The target is an invasion associated locus B family protein from Aestuariivirga, possibly a single domain of it.

Target sequence: MRNAAFLMMVQVLVVAASTPLPAAAATFQVAEEEEGPECWLDFSLSRNQTLAIFSGKGNGGKRVDLLLEDKQEDGRFSKIAETFEVSFRFGDGTRQTYTGSISEYFGEPYAEADLKLLKKLSDGKAFDLVVTGIEPMHVTDTLPRAAYSQFMKCVSHR

Starting minibinder: DEIEDIKEDMEDIMDKIAKEIKDQPYSDEKREKLQKLLRRMQRAKDGDEYGELMKEIMEQLSDDREAYRPLRRLFFRLSLLFQDLQEAEKKKKK

In silico complex, binder last:
Amino acid sequence: MRNAAFLMMVQVLVVAASTPLPAAAATFQVAEEEEGPECWLDFSLSRNQTLAIFSGKGNGGKRVDLLLEDKQEDGRFSKIAETFEVSFRFGDGTRQTYTGSISEYFGEPYAEADLKLLKKLSDGKAFDLVVTGIEPMHVTDTLPRAAYSQFMKCVSHR
Amino acid sequence: DEIEDIKEDMEDIMDKIAKEIKDQPYSDEKREKLQKLLRRMQRAKDGDEYGELMKEIMEQLSDDREAYRPLRRLFFRLSLLFQDLQEAEKKKKK
């Protein structure tokens, strides 16, 4: 039986330096484990909704997973259809779109994406998140360079 | 070998889930119910049984989603592996 006492959790909260106005930023979590790290980035979309980007040991290649989290059971994300699109619309006119689903296995909306999304997010620009059936969300929680670098370092070790 | 690798990873996640349930300050009633559901999931025969158990587990974790966030994320990881397992077993089928 494996010794479970080895689990160690390191959380890094990165707050981007900004002008006098407060700025929110994506956060980064890493868990170091015997089987390899888990890599998470959290974008606060609203008071109750988070976009989480995950990569871990089984995600070989360039895949990451997007998880749409809602603090409230009957919140905004409860209205997402079984199949949906998640689009990232950037101010330079580029758009990156992914197909998502609500899996019967865990009942929460997620989508498969890739590291190209992370590269684009690393520009540190605000974007609109557009989910089928949901009012577009303007995301000002930008990805700090340090958090991007930490996430990519984590991915390189999975 | 692919199937065995996925199963090993699922066992590792289920061990982490068991530890999380044990270590968190849940009520004795909630802890016992979650432990029972996890044991049933470990013995699930097919995707339908797995899906039913996952739904029941997620209901147990819905009354305080923020407090259960680490556990909900572990179940998310487990579900991704289970999808991979079902796809791998499908390819092995003639």
């Amino acid at each position: 039986m494996r010794n479970a006492a080895f689990l160690m959790m390191v959380q890094v909260l990165v707050v981007a330096a900004s002008t006098p106005l407060p700025a929110a930023a994506a956060t980064f979590q890493v868990a170091e484990e015997e089987e390899g790290p888990e890599c998470w980035l959290d974008f606060s979309l609203s008071r109750n909704q988070t976009l989480a980007i995950f990569s871990g040991k089984g995600n070989g290649g360039k895949r990451v997973d997007l998880l749409l989290e809602d603090k409230q059971e009957d919140g905004r994300f409860s209205k997402i259809a079984e199949t949906f699109e998640v689009s990232f619309r950037f101010g330079d006119g580029t758009r990156q779109t992914y197909t998502g689903s609500i899996s019967e296995y865990f009942g929460e909306p997620y989508a498969e994406a890739d590291l190209k999304l992370l590269k684009k997010l690393s520009d540190g620009k605000a974007f609109d998140l557009v989910v089928t059936g949901i009012e577009p969300m303007h995301v000002t929680d930008t990805l700090p360079r340090a958090a991007y670098s930490q996430f990519m370092k984590c991915v390189s070790h999975r | 070998d692919e199937i065995e690798d996925i199963k090993e990873d699922m066992e590792d996640i289920m061990d982490k889930i068991a530890k999380e349930i044990k270590d968190q300050p849940y009520s004795d009633e909630k802890r016992e119910k979650l432990q029972k559901l996890l044991r049933r999931m470990q013995r699930a025969k097919d995707g339908d049984e797995y899906g039913e158990l996952m739904k029941e587990i997620m209901e147990q974790l819905s009354d305080d989603r923020e407090a259960y966030r680490p556990l909900r994320r572990l179940f998310f990881r487990l579900s991704l592996l289970f999808q991979d397992l079902q796809e791998a077993e499908k390819k092995k089928k003639k």

Every structure and binding outcome here is computed, not measured.

The first candidate carries E66G, R69V, L74F and F76L. Binder Glu66 rests on target Lys71, Arg69 pairs with target Asp42 and Glu69, Leu74 grazes target Glu38, and Phe76 lies among target Trp40, Phe54, Asp65, Leu67, Phe106 and Tyr110. Against the target, these replacements make for a far worse predicted binder than the starting design. No reliable pose emerges. Removing salt bridges while shrinking an enclosed aromatic side chain is a plausible cause.

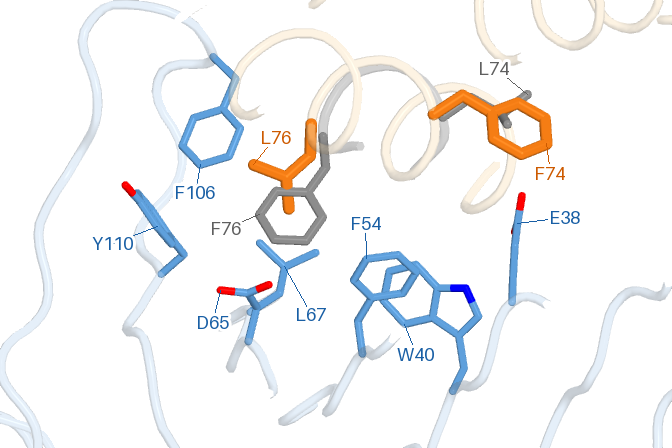
F76L and L74F, overlaid on the earlier pose near target Glu38, Trp40 and Phe54, with old side chains gray, new ones orange and target residues blue. The close-ups each come from a single predicted structure, whose polar contacts are dashed; a bond that most other predictions lack is treated as absent in the text.

Next come K55A and M58Y. Binder Lys55 has no lasting target contact, and Met58 leans on target Phe106. The predicted verdict is a gain, and this candidate becomes the incumbent. Ala55 makes no steady contact, while Tyr58 keeps Phe106 and binder Phe76 shifts from target Trp40 toward Ser103 and Glu108. A ring may suit Phe106 better than flexible methionine, though alanine could also help by stabilizing the helix.

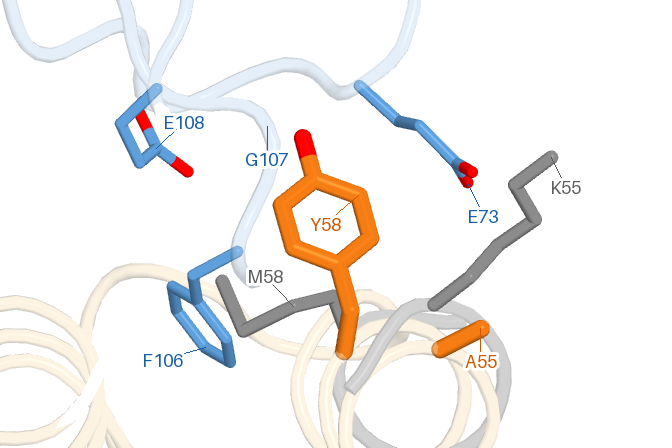
M58Y and K55A near target Phe106, Gly107 and Glu108.

E66V and L80W replace binder Glu66, against target Lys71, and Leu80, against target Tyr110. This candidate is predicted to be a far weaker hit than the incumbent. It has no dependable pose. Tryptophan may be too large for the space by Tyr110, or valine may suit the binder's loop poorly.

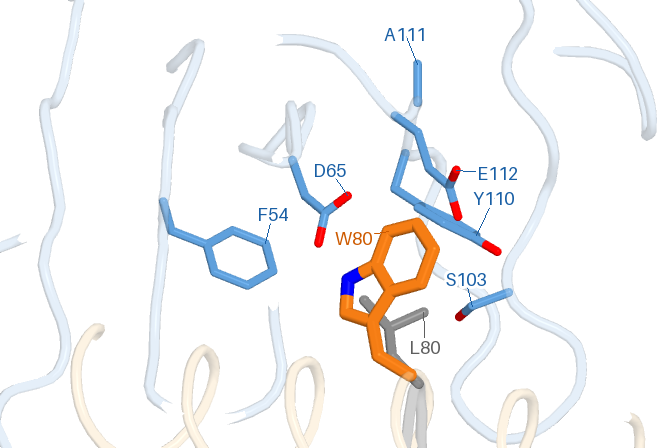
L80W, overlaid on the earlier pose near target Phe54, Asp65 and Tyr110.

The next candidate combines E20L, L74S, R77H and Q83V. Binder Glu20 and Leu74 make no steady contact. Arg77 pairs with target Glu38 and touches Trp40 and Phe54, while Gln83 meets target Tyr105 and hydrogen-bonds to Tyr110 and the Glu104 backbone. The computed result is tighter binding, so all four replacements enter the incumbent. Ser74 and His77 both hydrogen-bond to target Glu38, and His77 also fits against Phe54, Gly56 and Lys57, bonding to the Lys57 backbone. Val83 keeps only Tyr105, and Leu20 stays off the target. Compact polar groups seem to suit the Glu38 region, but no replacement can be credited alone.

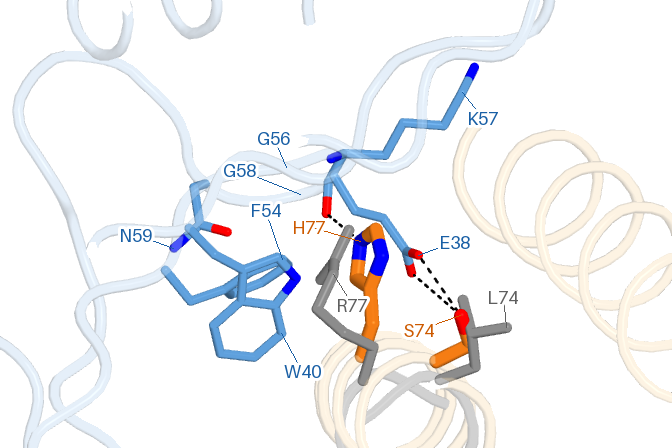
R77H and L74S near target Glu38, Phe54, Gly56 and Lys57.

K16A comes with L34A. Binder Lys16 bonds to the target's Ala31 backbone, touches Glu33 and pairs with Glu38; Leu34, in the second helix, is off the interface. If tested, this candidate is expected to finish far behind the incumbent. Ala16 only brushes target Glu33, leaving that acidic patch short of a positive partner. Losing Leu34 may also loosen the binder's own core.

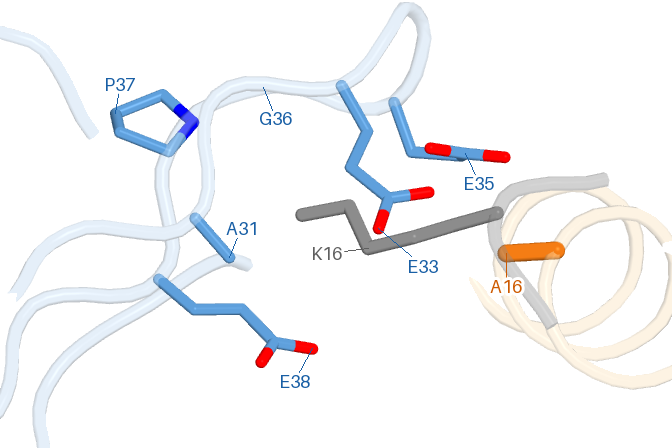
K16A near target Ala31, Glu33 and Glu38.

A55D, Y58F, R65S and R69S follow. Binder Ala55 skims target Tyr105, and Tyr58 now covers target Phe106 and Gly107. Arg65 runs along target Lys71 to Glu73, bonds to the Asp70 backbone and pairs with Glu108, while Arg69 pairs with target Asp42 and Glu69. The set makes for a much worse predicted binder. Asp55 still skims Tyr105 and Phe58 keeps Phe106, but neither serine holds the target. The lost arginine salt bridges are the likeliest explanation.

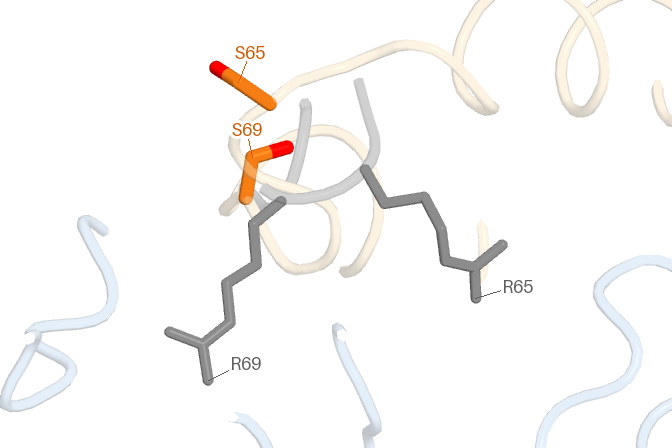
R65S and R69S, with the old binder overlaid on the new pose and no target residue near enough to draw.

Another candidate carries R69K, R73K, F76L and F82W. Both binder arginines pair with target Asp42 and Glu69, and Arg73 also lies on Trp40. Phe76 sits among target Trp40, Leu67, Ser103, Glu108 and Tyr110, and Phe82 meets target Tyr105. The predicted verdict is a large loss. No trustworthy pose forms, although charge is conserved. Lysine may lack arginine's reach and flat hydrogen-bonding head, but F76L, shared with the first candidate, is equally suspect.

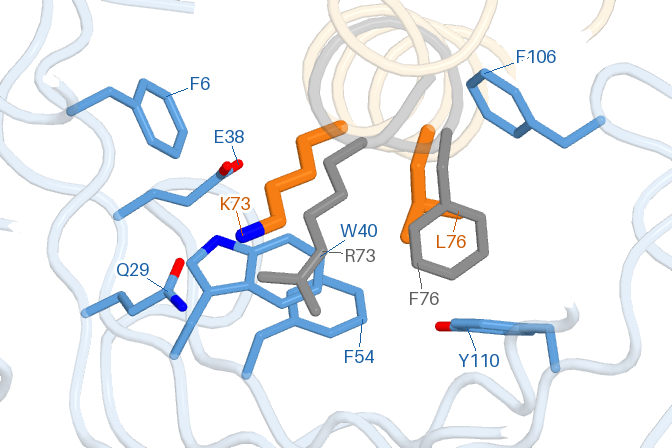
F76L and R73K near target Trp40, Phe54 and Tyr110.

M54Q and F82Y alter binder Met54, on target Tyr105 and Phe106, and Phe82, on Tyr105. The candidate is predicted to be a hit comparable to the incumbent, which stays. Both new side chains touch Tyr105. Gln54 loses target Phe106, but binder Phe76 picks it up. This edge of the interface apparently tolerates neutral polar groups of similar size.

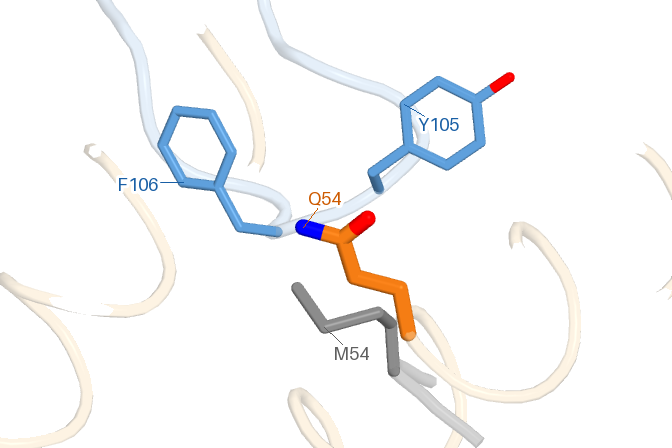
M54Q near target Tyr105 and Phe106.

K16Q and E66M replace binder Lys16, the partner of target Ala31, Glu33 and Glu38, and Glu66, beside target Lys71. Computed binding is weaker. Gln16 touches target Pro37 and hydrogen-bonds to Glu38, while Met66 still rests on Lys71. A neutral hydrogen bond may be a poor substitute for the salt bridge, and methionine offers Lys71 no opposite charge.

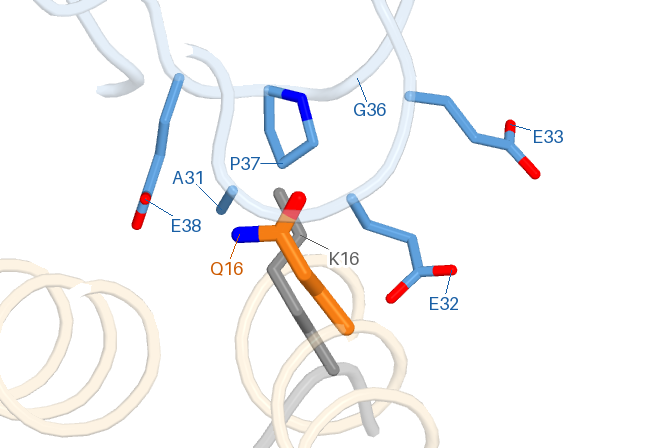
K16Q near target Glu33, Pro37 and Glu38.

Next are M54K and F76M. Binder Met54 contacts target Tyr105 and Phe106, and Phe76 occupies the patch lined by target Trp40, Leu67 and Tyr110. In a test, this pair would be expected to trail the incumbent by a wide margin. The model finds no convincing pose. Methionine probably fills the patch less well than a rigid ring, and lysine may bring an unwelcome charge to the aromatic loop.

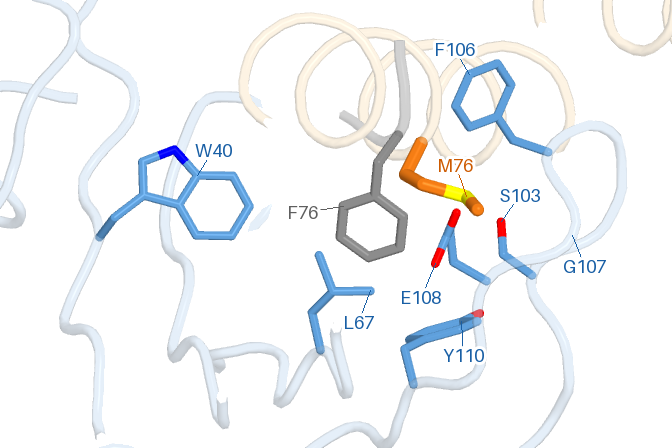
F76M, overlaid on the earlier pose near target Trp40, Leu67 and Tyr110.

G51A and E66K change binder Gly51, which just reaches target Tyr105, and Glu66, next to target Lys71. They make for a worse predicted binder. Ala51 gains contact with Tyr105, but Lys66 leaves the target. Repulsion from Lys71 is plausible, as is the new methyl nudging the aromatic loop, since binder Met54 loses target Phe106.

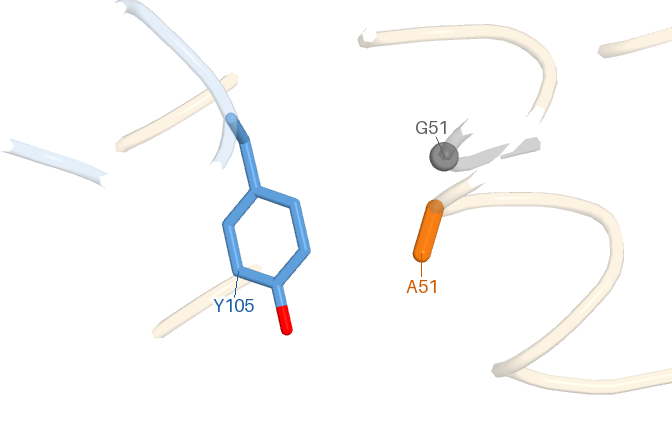
G51A beside target Tyr105.

L78A and V83I involve binder Leu78, which has no regular target contact, and Val83, which touches target Tyr105. The predicted verdict is a loss. Ile83 keeps Tyr105 and Ala78 stays clear of the target, so these contacts explain little. Leu78 may support the binder's fold.

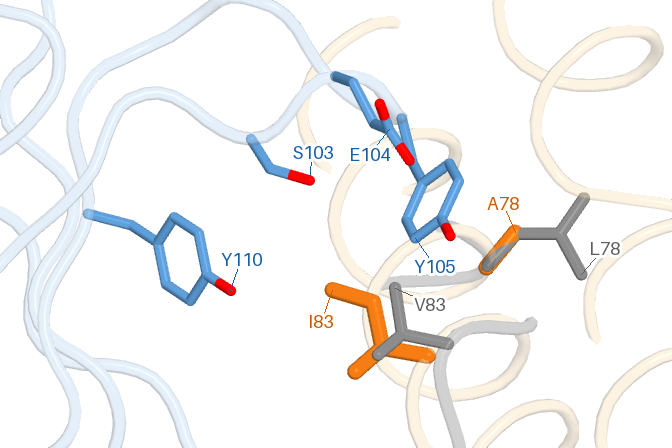
V83I and L78A near target Tyr105 and Tyr110.

A55I and F75L replace binder Ala55, at the fringe of target Tyr105, and Phe75, against target Phe106. This candidate is a much weaker predicted hit than the incumbent. Ile55 now presses on Tyr105, Leu75 no longer holds Phe106, and binder Arg65 loses target Lys71, Gln72 and Glu108. The missing ring or the added bulk may unseat the binder's neighboring loop.

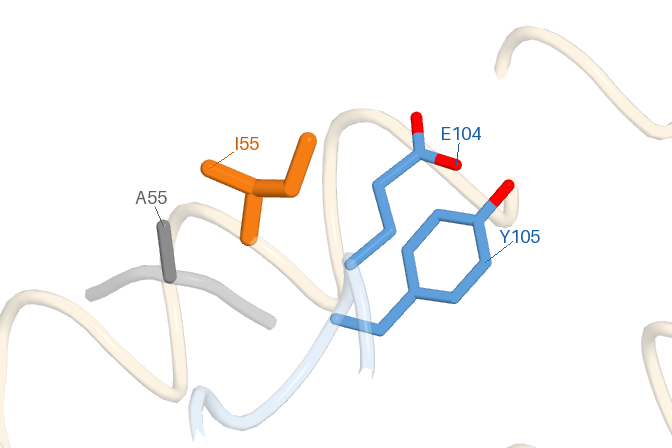
A55I near target Glu104 and Tyr105.

K19D, M54V, R72D and F82I come together. Binder Lys19 pairs with target Glu33, Met54 touches target Tyr105 and Phe106, Arg72 lies on Phe106 and pairs with target Glu108, and Phe82 meets Tyr105. The computation gives weaker binding. Val54 keeps both aromatic partners, but Ile82 scarcely reaches Tyr105, Asp19 loses contact and Asp72 sits near the like-charged Glu108. Reversing positive charges that face acids probably accounts for much of the loss.

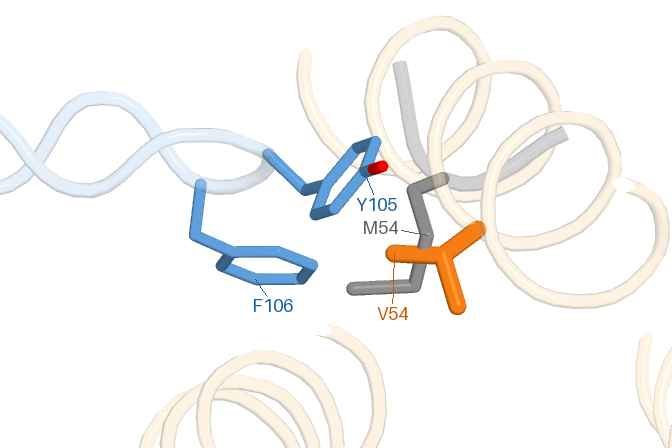
M54V near target Tyr105 and Phe106.

D12E accompanies H77R, a return to the starting residue. Binder Asp12 touches target Glu35 and pairs with Lys57, and His77 links target Glu38 to the Lys57 backbone. If tested, the candidate is predicted to fall behind the incumbent. Arg77 forms a salt bridge with Glu38 and keeps Phe54 but gives up Gly56 and Lys57, which Glu12 hardly reaches either. Both replacements loosen the hold on target Lys57, suggesting that fit matters more here than extra charge.

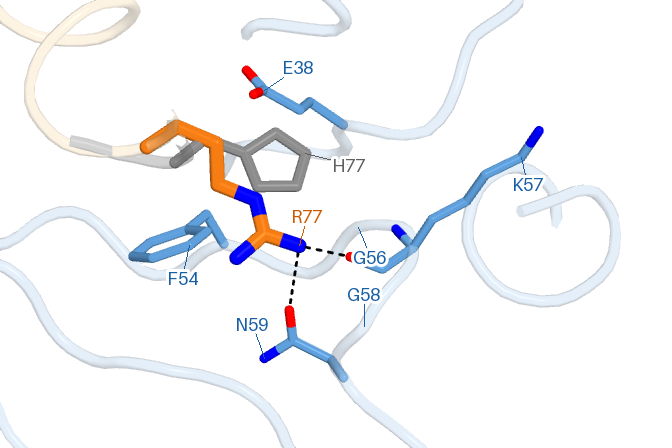
H77R near target Glu38, Phe54 and Lys57.

S62K, R65N, R72K and F76Y form the next candidate. Binder Ser62 grazes target Glu73, Arg65 follows the target's Asp70 to Glu73 stretch, both arginines pair with target Glu108, and Phe76 sits by target Trp40, Leu67 and Tyr110. The result is a far worse predicted binder. Lys62 and Asn65 make no stable contact, and Lys72 only skims target Phe106 and Glu108. Tyr76 stays in the aromatic patch, so the lost arginine contacts look more responsible, though its hydroxyl may carry a cost.

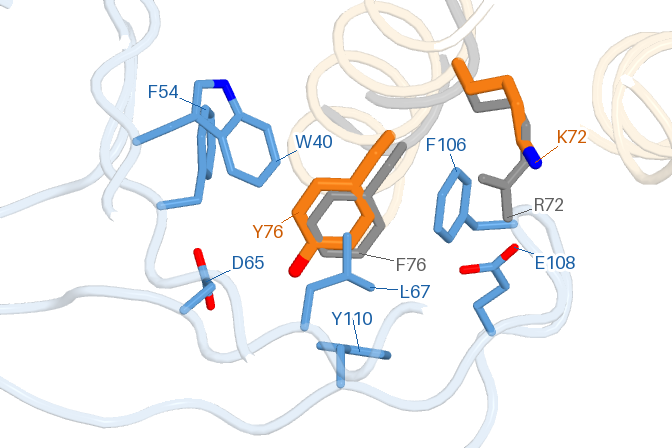
F76Y and R72K near target Trp40, Phe106, Glu108 and Tyr110.

K16A, R69Q, S74R and H77Y replace binder Lys16, Ser74 and His77, which all bond to target Glu38, and Arg69, which pairs with target Asp42 and Glu69. The predicted verdict is a heavy loss. The pose shifts, with Ala16 off the target and Gln69 nearly so. Arg74 gains salt bridges to target Glu33, Glu35 and Glu38, and Tyr77 bonds to the Lys57 and Gly58 backbone, yet binder Asp9 and Asp12 slip from target Lys57. The new bonds apparently cannot make up for the displaced anchors.

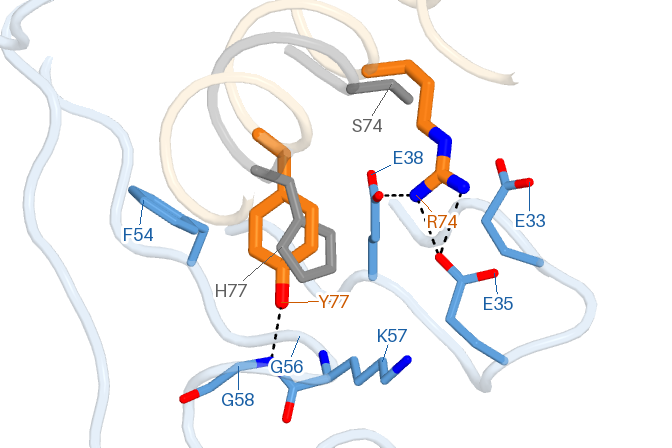
H77Y and S74R near target Glu33, Glu35, Glu38 and Lys57.

K19E, A55V, R73Y and Q86Y follow. Binder Lys19 pairs with target Glu33, Ala55 brushes target Tyr105, Arg73 lies on target Trp40 while pairing with Asp42 and Glu69, and Gln86 hydrogen-bonds to Tyr105. This candidate is predicted to be a far weaker hit than the incumbent. No pose can be trusted. Lost positive charges are a likely cause, perhaps compounded by crowding around Tyr105.

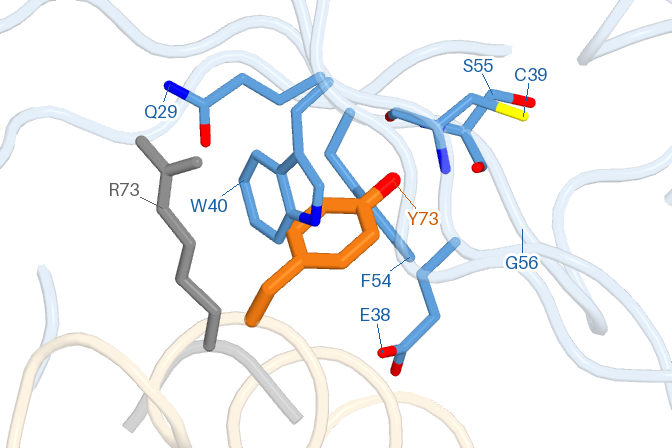
R73Y, overlaid on the earlier pose near target Glu38, Trp40 and Phe54.

The best design overall carries E20L, K55A, M58Y, L74S, R77H and Q83V. It has a confidently modelled interface and is predicted to bind far better than the start.

Final sequence: DEIEDIKEDMEDIMDKIAKLIKDQPYSDEKREKLQKLLRRMQRAKDGDEYGELMAEIYEQLSDDREAYRPLRRSFFHLSLLFVDLQEAEKKKKK

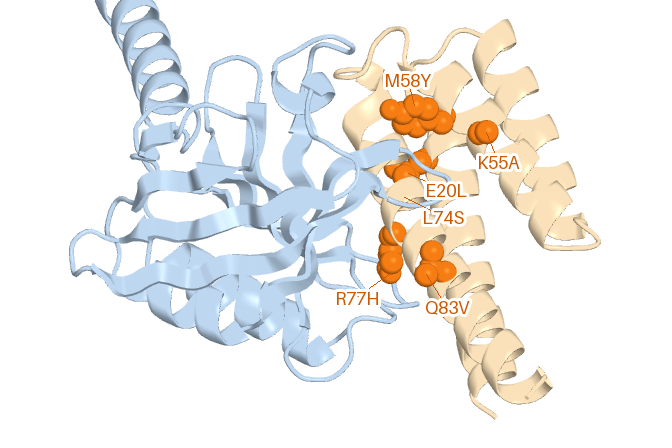
The final complex, with the target pale blue, the binder pale orange and side chains that differ from the start as orange spheres.

The predictions favor an aromatic center surrounded by well-placed charges, though replacements always came in groups and individual roles are inferred. In the binder's fourth helix, they favor Phe76 against target Trp40, Leu67 and Tyr110, with a moderately sized Leu80 alongside. Binder Tyr58 and Phe75 supply rings for target Phe106. Around target Tyr105, positions 54 and 82 accept glutamine and tyrosine without predicted gain, and the favored design keeps Gly51, Ala55 and Val83 small.

The target's acids call for binder arginines at 69 and 73, facing Asp42 and Glu69, and at 65 and 72, facing Glu108. Binder Lys16 and Lys19 serve target Glu38 and Glu33, while compact Ser74 and His77 hydrogen-bond to Glu38. Acids belong near the target's lysines, with binder Asp9 and Asp12 at Lys57 and Glu66 at Lys71.

The predictions argue against shortening, neutralizing or reversing the basic anchors, trading the central rings for aliphatic side chains, adding bulk at binder position 80, and trimming leucines that may hold the binder together.